# Tuning an antibody Fv against the ATP synthase epsilon chain

The target is a bacterial epsilon chain, a small subunit in the central stalk of ATP synthase. The site of interest is a stretch of beta strands and their adjoining loops.

Target sequence: MAEAKKTIHLELITPSEIAIHRDVYSIIAPGIDGYLGILPGHTNLITSLKPGKLILKFGEEEKVLRIGSGYLEVTPAQVILLTEFVKVSEEEREEMEKWAIEYEPHE

Starting Fv: VH: QVQLVQSGAEVKKPGASVKVSCKGSGYTFKNSLMHWVRQAPGQRLEWIGEINTQNGRTKYNQKFKGRVTLTVDISASTAYMELSSLRSEDTAVYYCARFELRRLELIWGQGTLVTVSS VL: DVVMTQSPLSLPVTPGEPASISCRSSQSLLEGFGTLFLNWYLQKPGQSPQLLIYGISKRASGVPDRFSGSGSGTDFTLKISRVEAEDVGVYYCMQLTLDGVTFGQGTKVEIK

Modelled complex:
């Protein structure tokens, strides 16, 4: 692999059992006190989320997801995001399922 | 090791207030959600509310809104629950419990018995 | 308001026999976050509650495999395949949502 930029491991969890495991460069999330920007090396935190847009950046691409209320936890190892739902179109759902499949660890 | 150590038992008269403390150790206190739960003798566990130990934001069970105040002292790694206008029905063991998101669980303190009697 | 209803409230058992405890929520919205945070606790005499099962069916660390959870919708079950003397105490189902935490009434399991 070529030299990689620092990333954040994101686990996004919903009650529908869709889990998204993705390395991203940044996360912008709708915190209860306003939007939060999470970059690699961010300090630990835990906060509640309001419904809003979740913005994930990887390279030159951004993915904007609409999420419900939830929780966000940042640790040195990963970011865990629980949300009531992720709203997607049929086309976006297929892409998100590929995200989960492509990024699940397999030995 | 994560520990939550609560203040000792209290006996109060109706109409008084009680303030229960909960000192956390073995984790970063500032970065957690602390819940409070009580259990009257022979009764179910009953949620009182939660407080974000980083910013002091609270959520309360509507049953207790107006009588309960949750606070934190970050420098002392201690959360507090104050319940006012006590009634005999408030006789219970009061627990603090830390929310552990990774395991989807609460980690409990040892409990504090508050007895309200005439 | 979500109400969690357990049955039975008292369960006398003979060691070595199976036991089953049910928990029913009053609202189907429990299937949302309730699916993730539908937990079972055991409270032994004089102790704080101890987690047995989380996420409906997942055993907590150190919990013996004689404990299992199942369910969906509004109906959930905790089973003990063979009760041991150390299993006595009060069992609670619990739901955590973004609006708070709700517990069932508890089921007292005791050796007869």

All structures and binding effects described here are inferred by computation, and none has been observed experimentally. Binder residues are marked HC (heavy chain) or LC (light chain), and numbering runs sequentially along each chain. Each variant is built on and compared with the reference, meaning the best design so far. The first reference is the starting Fv, which cannot be placed reliably on the target.

## The heavy-chain loops and CDR-L1

HC N55S, in CDR-H2, leaves predicted binding essentially unchanged and is not kept. The swap trades an amide for a smaller hydroxyl, so the position stays polar. Neither version docks well enough to assign contacts.

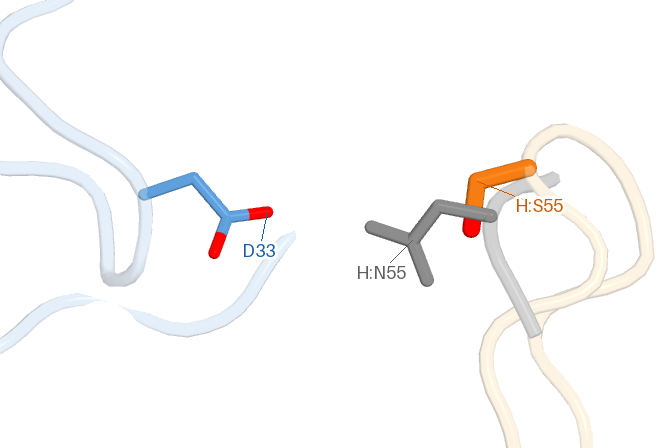
HC N55S is shown near target D33, with the old side chain gray, the new one orange and the target's residues blue. Each close-up shows one of several predicted models, with close polar atoms joined by dashes; the text counts only contacts that most of the models share.

HC L33V/K59T is predicted to diminish binding, so the start remains the reference. Both side chains, in CDR-H1 and CDR-H2 respectively, become shorter and beta-branched, and the second loses its positive charge. With the docking still uncertain, contacts cannot explain the loss.

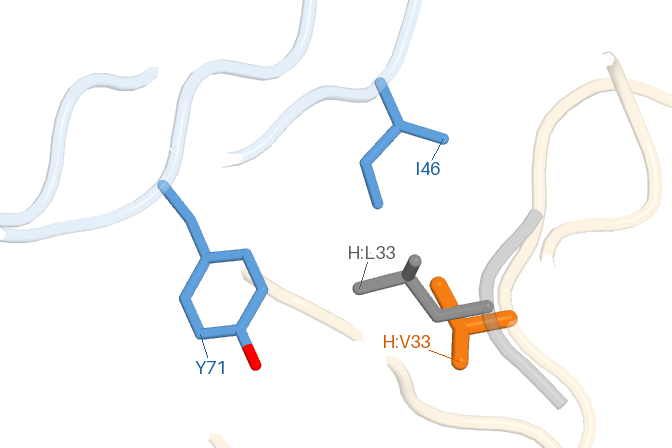
HC L33V is shown with target I46 and Y71.

With LC G32M/L36N, predicted binding is reduced, and the pair is dropped. CDR-L1 exchanges a flexible glycine for methionine and a hydrophobic leucine for a polar amide. There is again no dependable complex to inspect, and either swap could be responsible.

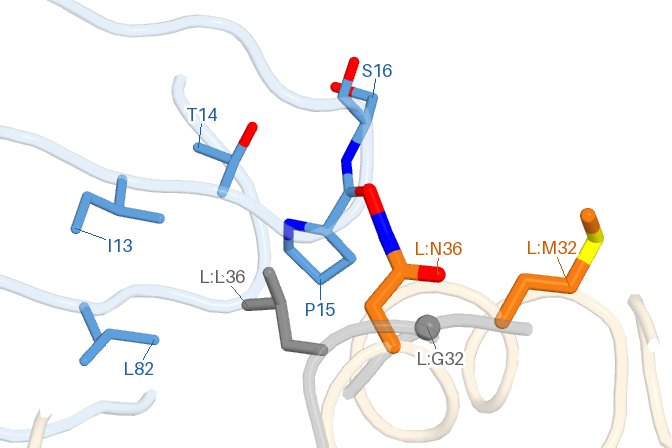
LC G32M/L36N is shown with target I13, T14, P15, S16 and L82.

LC F33D is predicted to boost binding and becomes the reference. The Fv now takes up a defined position, with the new CDR-L1 aspartate close to target E84. Two negative charges should repel, so this contact does not explain the gain. Losing the bulky ring may let the loop settle, but that is conjecture.

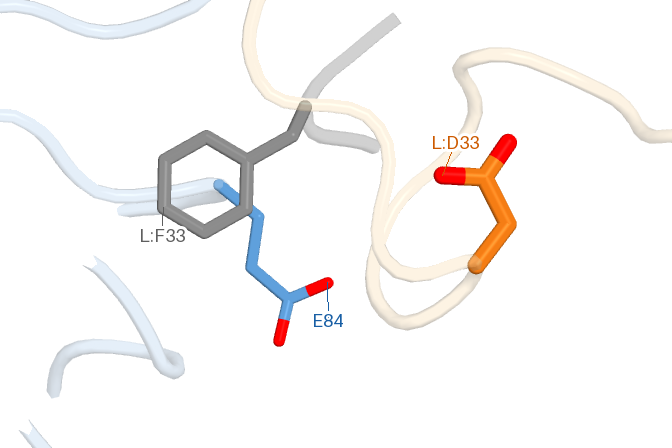
LC F33D is shown beside target E84, with the old binder laid onto the new pose.

## The strands around target Y71 and L82

LC L98F, in CDR-L3, makes no appreciable difference to predicted binding and is set aside. The leucine rests against target S69, while the larger ring also reaches target I32 and S48. Elsewhere, HC R103 lies against target H106 and forms a backbone hydrogen bond with it, and HC E105 hydrogen-bonds to the same histidine. A broader modelled interface is not necessarily a better one.

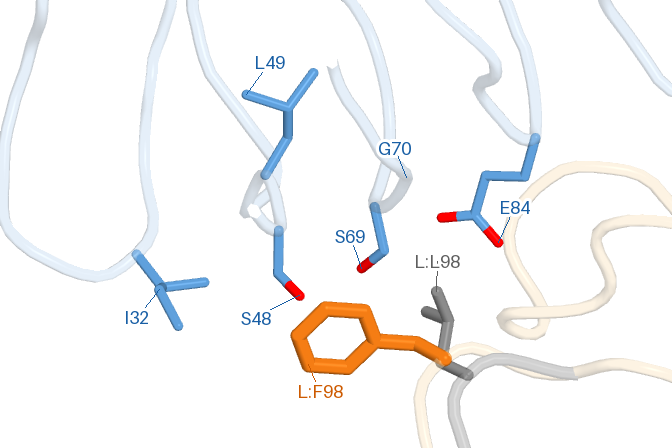
LC L98F is shown with target I32, S48, L49, S69, G70 and E84.

LC L36Y is predicted to diminish binding and is discarded. In the reference, this CDR-L1 leucine nestles against target Y71, L82, T83 and E84. With tyrosine, the Fv no longer docks convincingly, which suggests that the space cannot take a long, rigid ring with a polar tip.

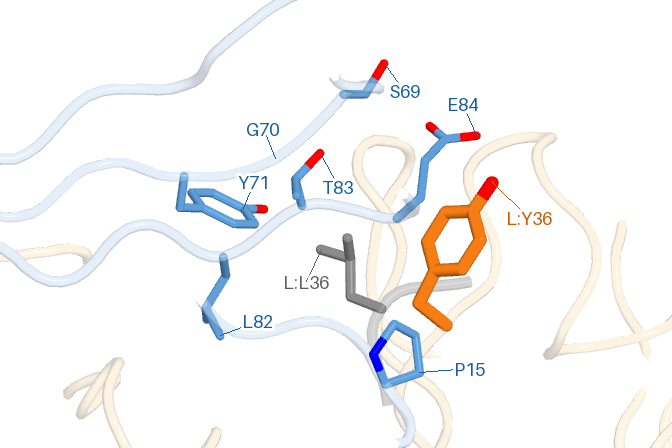
LC L36Y is shown with target P15, S69, G70, Y71, L82, T83 and E84.

For HC F99L, in CDR-H3, predicted binding is improved, and the swap is carried forward. The phenylalanine lies against target L82, whereas the leucine has no persistent target contact in this variant. Meanwhile, LC L96 comes to rest on target Y71. Trimming the ring plausibly helps neighboring side chains seat against the strands.

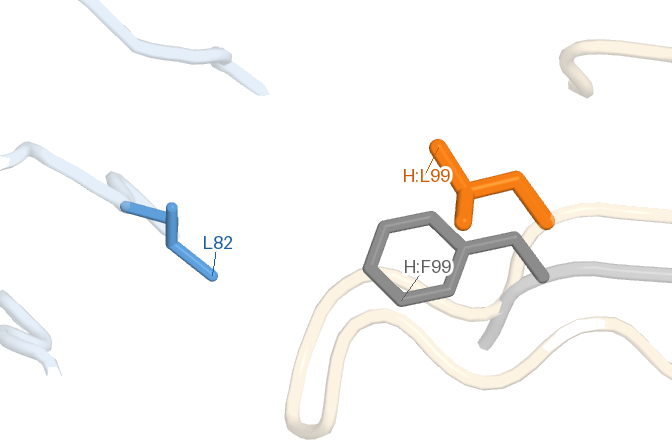
HC F99L is shown next to target L82.

## CDR-L1 and the edges of the site

LC E31G/T35I leaves predicted binding about level, so the reference stands. The glutamate's packing against target F85 dwindles to a graze with glycine. Isoleucine brushes target P15 and E84, where threonine has no lasting contact. A small loss and a small gain may cancel, or neither may matter much.

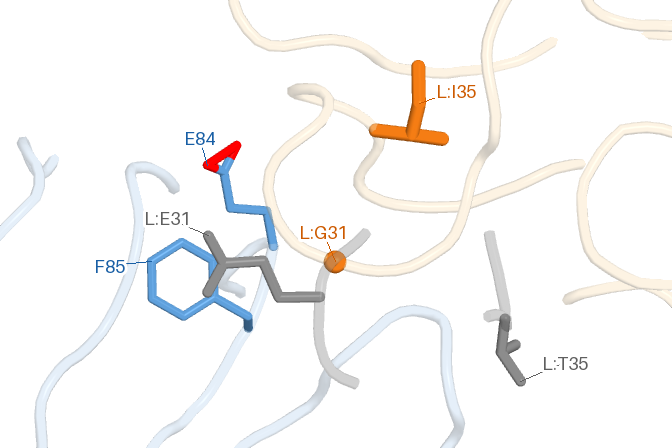
LC E31G/T35I is shown with target E84 and F85, with the old binder superimposed on the new pose.

Combining HC S32T/L104I with LC L29V has no clear effect on predicted binding, and none of these conservative swaps is kept. HC position 32 only skims target I46 either way, and isoleucine at HC 104 loosens the contact with target L82. LC V29 meets target P15, which the leucine does not hold. Elsewhere, LC E31 reaches target K87, LC F37 reaches target I13, and LC G34 gains a backbone hydrogen bond to target E84, all without net benefit.

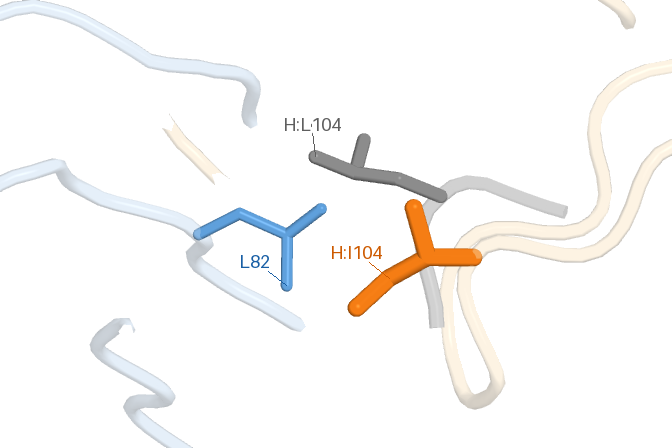
HC L104I is shown beside target L82.

## The target I46 strand and CDR-L2

HC L33P with LC K58I is predicted to diminish binding severely and is rejected. In the reference, HC L33 spans target I46 and Y71, a good hydrophobic match, and LC K58 in CDR-L2 leans on target Y103. The variant has no reliable placement. Proline shortens the reach of the side chain and constrains the backbone, making it a reasonable suspect, although the LC swap may contribute.

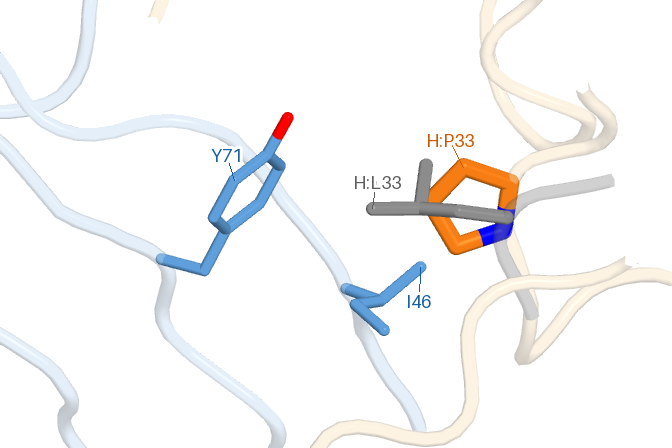
HC L33P is shown with target I46 and Y71.

For HC N52Y/Q54L with LC T35Y, predicted binding is reduced, and the reference holds. HC Y52 retains a hydrogen bond to the backbone of target I46 and adds packing there, while LC Y35 gains contact with target P15. However, HC Q54 hydrogen-bonds to the backbone of target N44 and I46, which a leucine side chain cannot do. Losing those polar links may outweigh the added packing, though no swap is tested alone.

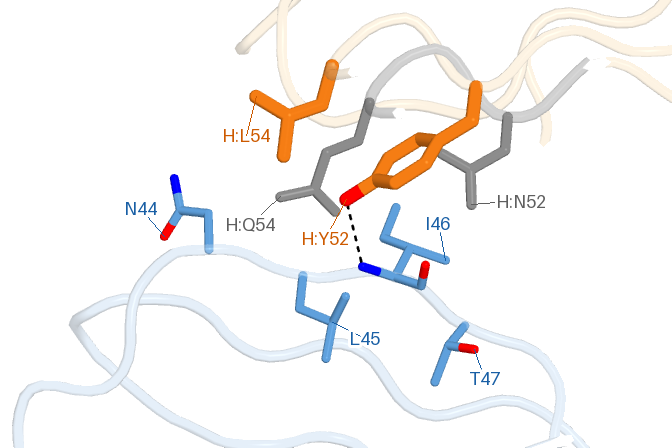
HC N52Y/Q54L is shown along target N44, L45, I46 and T47.

After LC R59N, predicted binding is effectively the same, and arginine stays. Neither side chain at this CDR-L2 position keeps in touch with the target, which probably explains why removing the charge matters so little.

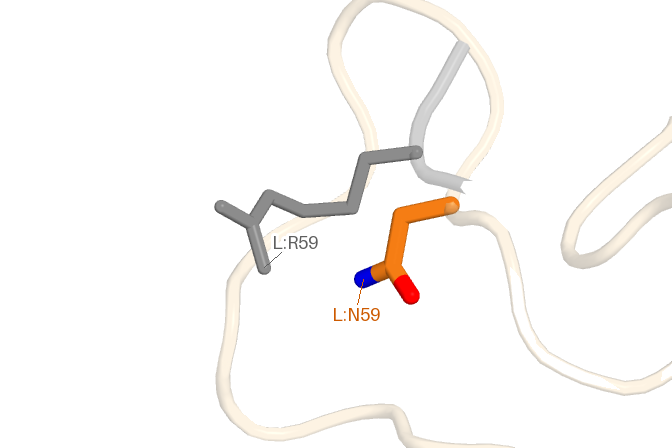
LC R59N is shown with no target residue close enough to draw.

## CDR-H1 and the light-chain side of the interface

HC K30S with LC L36N/L98F is predicted to boost binding, and all three swaps enter the reference. Their own contacts hardly change: HC position 30 has no steady partner, LC position 36 grazes target P15 before and after, and LC position 98 stays against target S69. The gains appear elsewhere, as HC R102 hydrogen-bonds to target Q78 and LC F37 settles onto target T14, suggesting a subtle reseating.

Both LC swaps have appeared before, L36N in an unfavorable pair and L98F as a neutral single. Their value may depend on the surrounding sequence, or HC K30S may be doing the work.

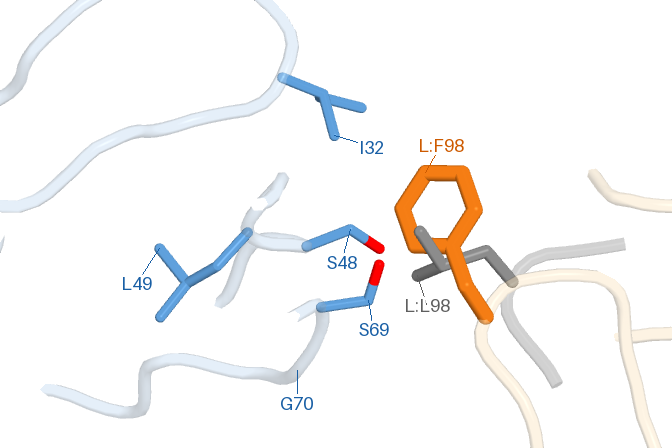
LC L98F is shown with target I32, S48, L49, S69 and G70.

With HC N31Y/L104A, predicted binding is greatly improved, giving a new reference. Locally, both swaps give up contacts. HC N31 lies along target N44, L45 and I46 and hydrogen-bonds to the backbone of target L45, I46 and V74, whereas tyrosine only rests on target N44. Alanine at HC 104 loses the leucine's contact with target L82.

Elsewhere, HC E50 closes in on target Y71, LC F37 on target I13 and LC F98 on target T83. The pair may let the Fv sit more snugly across the strands, but the contacts do not fully explain so large a gain, and neither swap can take sole credit.

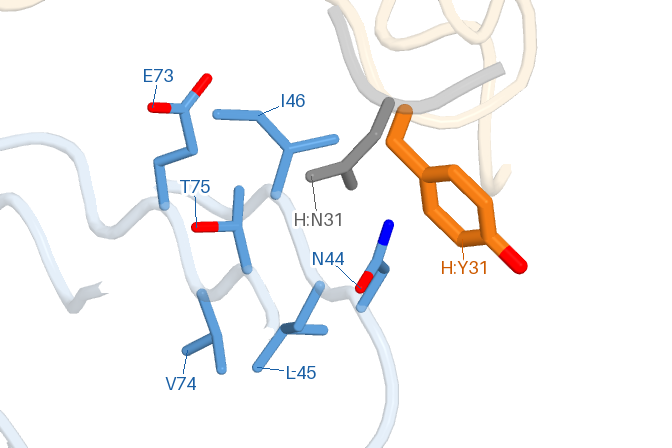
HC N31Y is shown with target N44, L45, I46, E73, V74 and T75.

HC T28I with LC T35F/F98Y is predicted to diminish binding sharply and is not adopted. By now LC F98 covers target S69, G70, Y71, L82, T83 and E84, of which tyrosine retains only S69. LC position 35 shifts from target P15 to E84, and HC I28 adds just a glancing contact with target N44. LC L29 also loses its hold on target E84, and LC D33 its hydrogen bond to target S16. One plausible reading is that the added hydroxyl at LC 98 fits poorly in a close-packed spot, though the new ring at LC 35 could also displace CDR-L1.

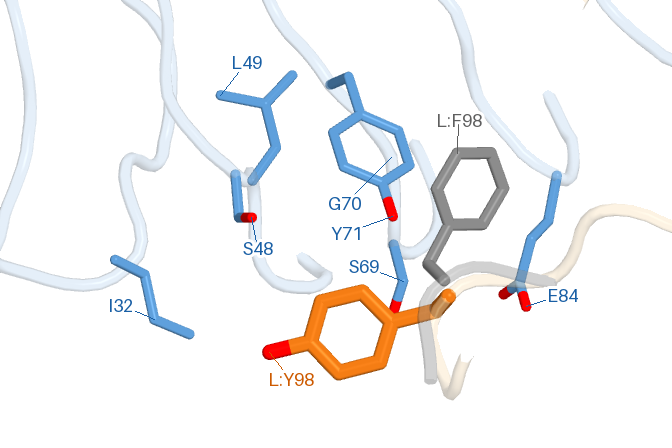
LC F98Y is shown with target I32, S48, L49, S69, G70, Y71 and E84.

LC T35V leaves predicted binding much as it is, so threonine is retained. Valine has nearly the same shape, with a methyl in place of the hydroxyl. It trades firm contact with target P15 for light contact with target P15 and S16, suggesting that the hydroxyl contributes little.

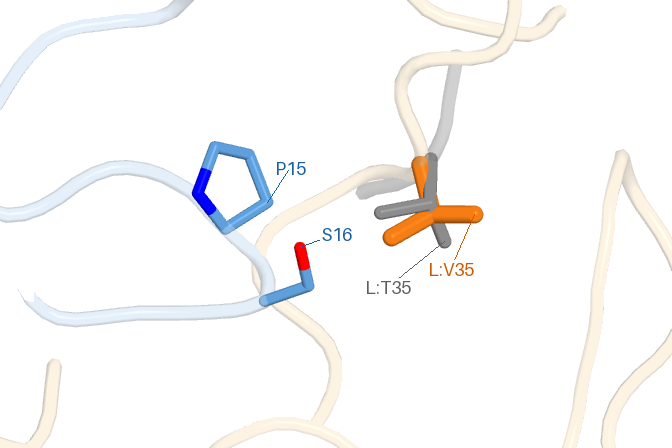
LC T35V is shown near target P15 and S16.

## The whole interface

The best design overall carries HC K30S/N31Y/F99L/L104A and LC F33D/L36N/L98F. Its predicted binding is greatly improved over the start, and its interface is modelled with confidence.

Final Fv: VH: QVQLVQSGAEVKKPGASVKVSCKGSGYTFSYSLMHWVRQAPGQRLEWIGEINTQNGRTKYNQKFKGRVTLTVDISASTAYMELSSLRSEDTAVYYCARLELRRAELIWGQGTLVTVSS VL: DVVMTQSPLSLPVTPGEPASISCRSSQSLLEGDGTNFLNWYLQKPGQSPQLLIYGISKRASGVPDRFSGSGSGTDFTLKISRVEAEDVGVYYCMQLTFDGVTFGQGTKVEIK

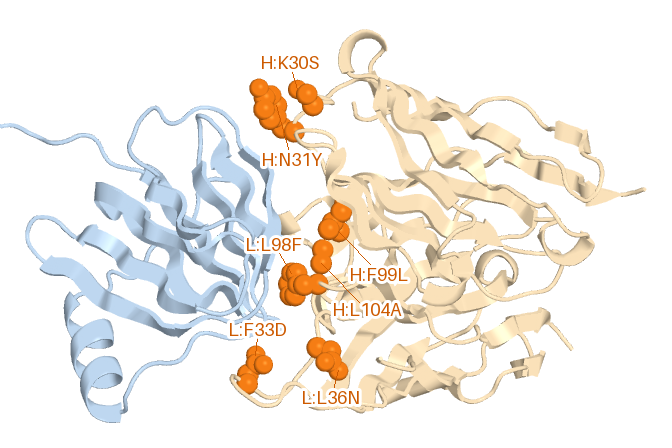
The final complex is shown with the target pale blue, the binder pale orange and the side chains that differ from the start as orange spheres.

The predictions favor a hydrophobic center of well-fitted side chains. HC L33, HC L99, HC L101 and LC L96 gather around target Y71, with HC L33 and HC L101 also covering target I46. Phenylalanines provide breadth: LC F98 reaches across target S69 to Y71 and L82 to E84, while LC F37 covers target I13 to P15, L82 and T83.

Around that center, they favor matched polar groups. The amides of HC N52 and HC Q54 engage the target backbone around I46, HC E50 and HC K59 hydrogen-bond to target Y71, and LC D33 does so to target S16. HC R57 and HC R102 form salt bridges with target D33 and E11, respectively, although no variant tests these arginines.

Extra bulk is often unhelpful. The predictions prefer leucine to phenylalanine at HC 99 and aspartate to phenylalanine at LC 33, and they disfavor tyrosine at LC 36. On the weaker evidence of combined swaps, they favor HC Y31 together with HC A104, and argue against proline or valine at HC 33, leucine at HC 54, aromatics at LC 35 and tyrosine at LC 98.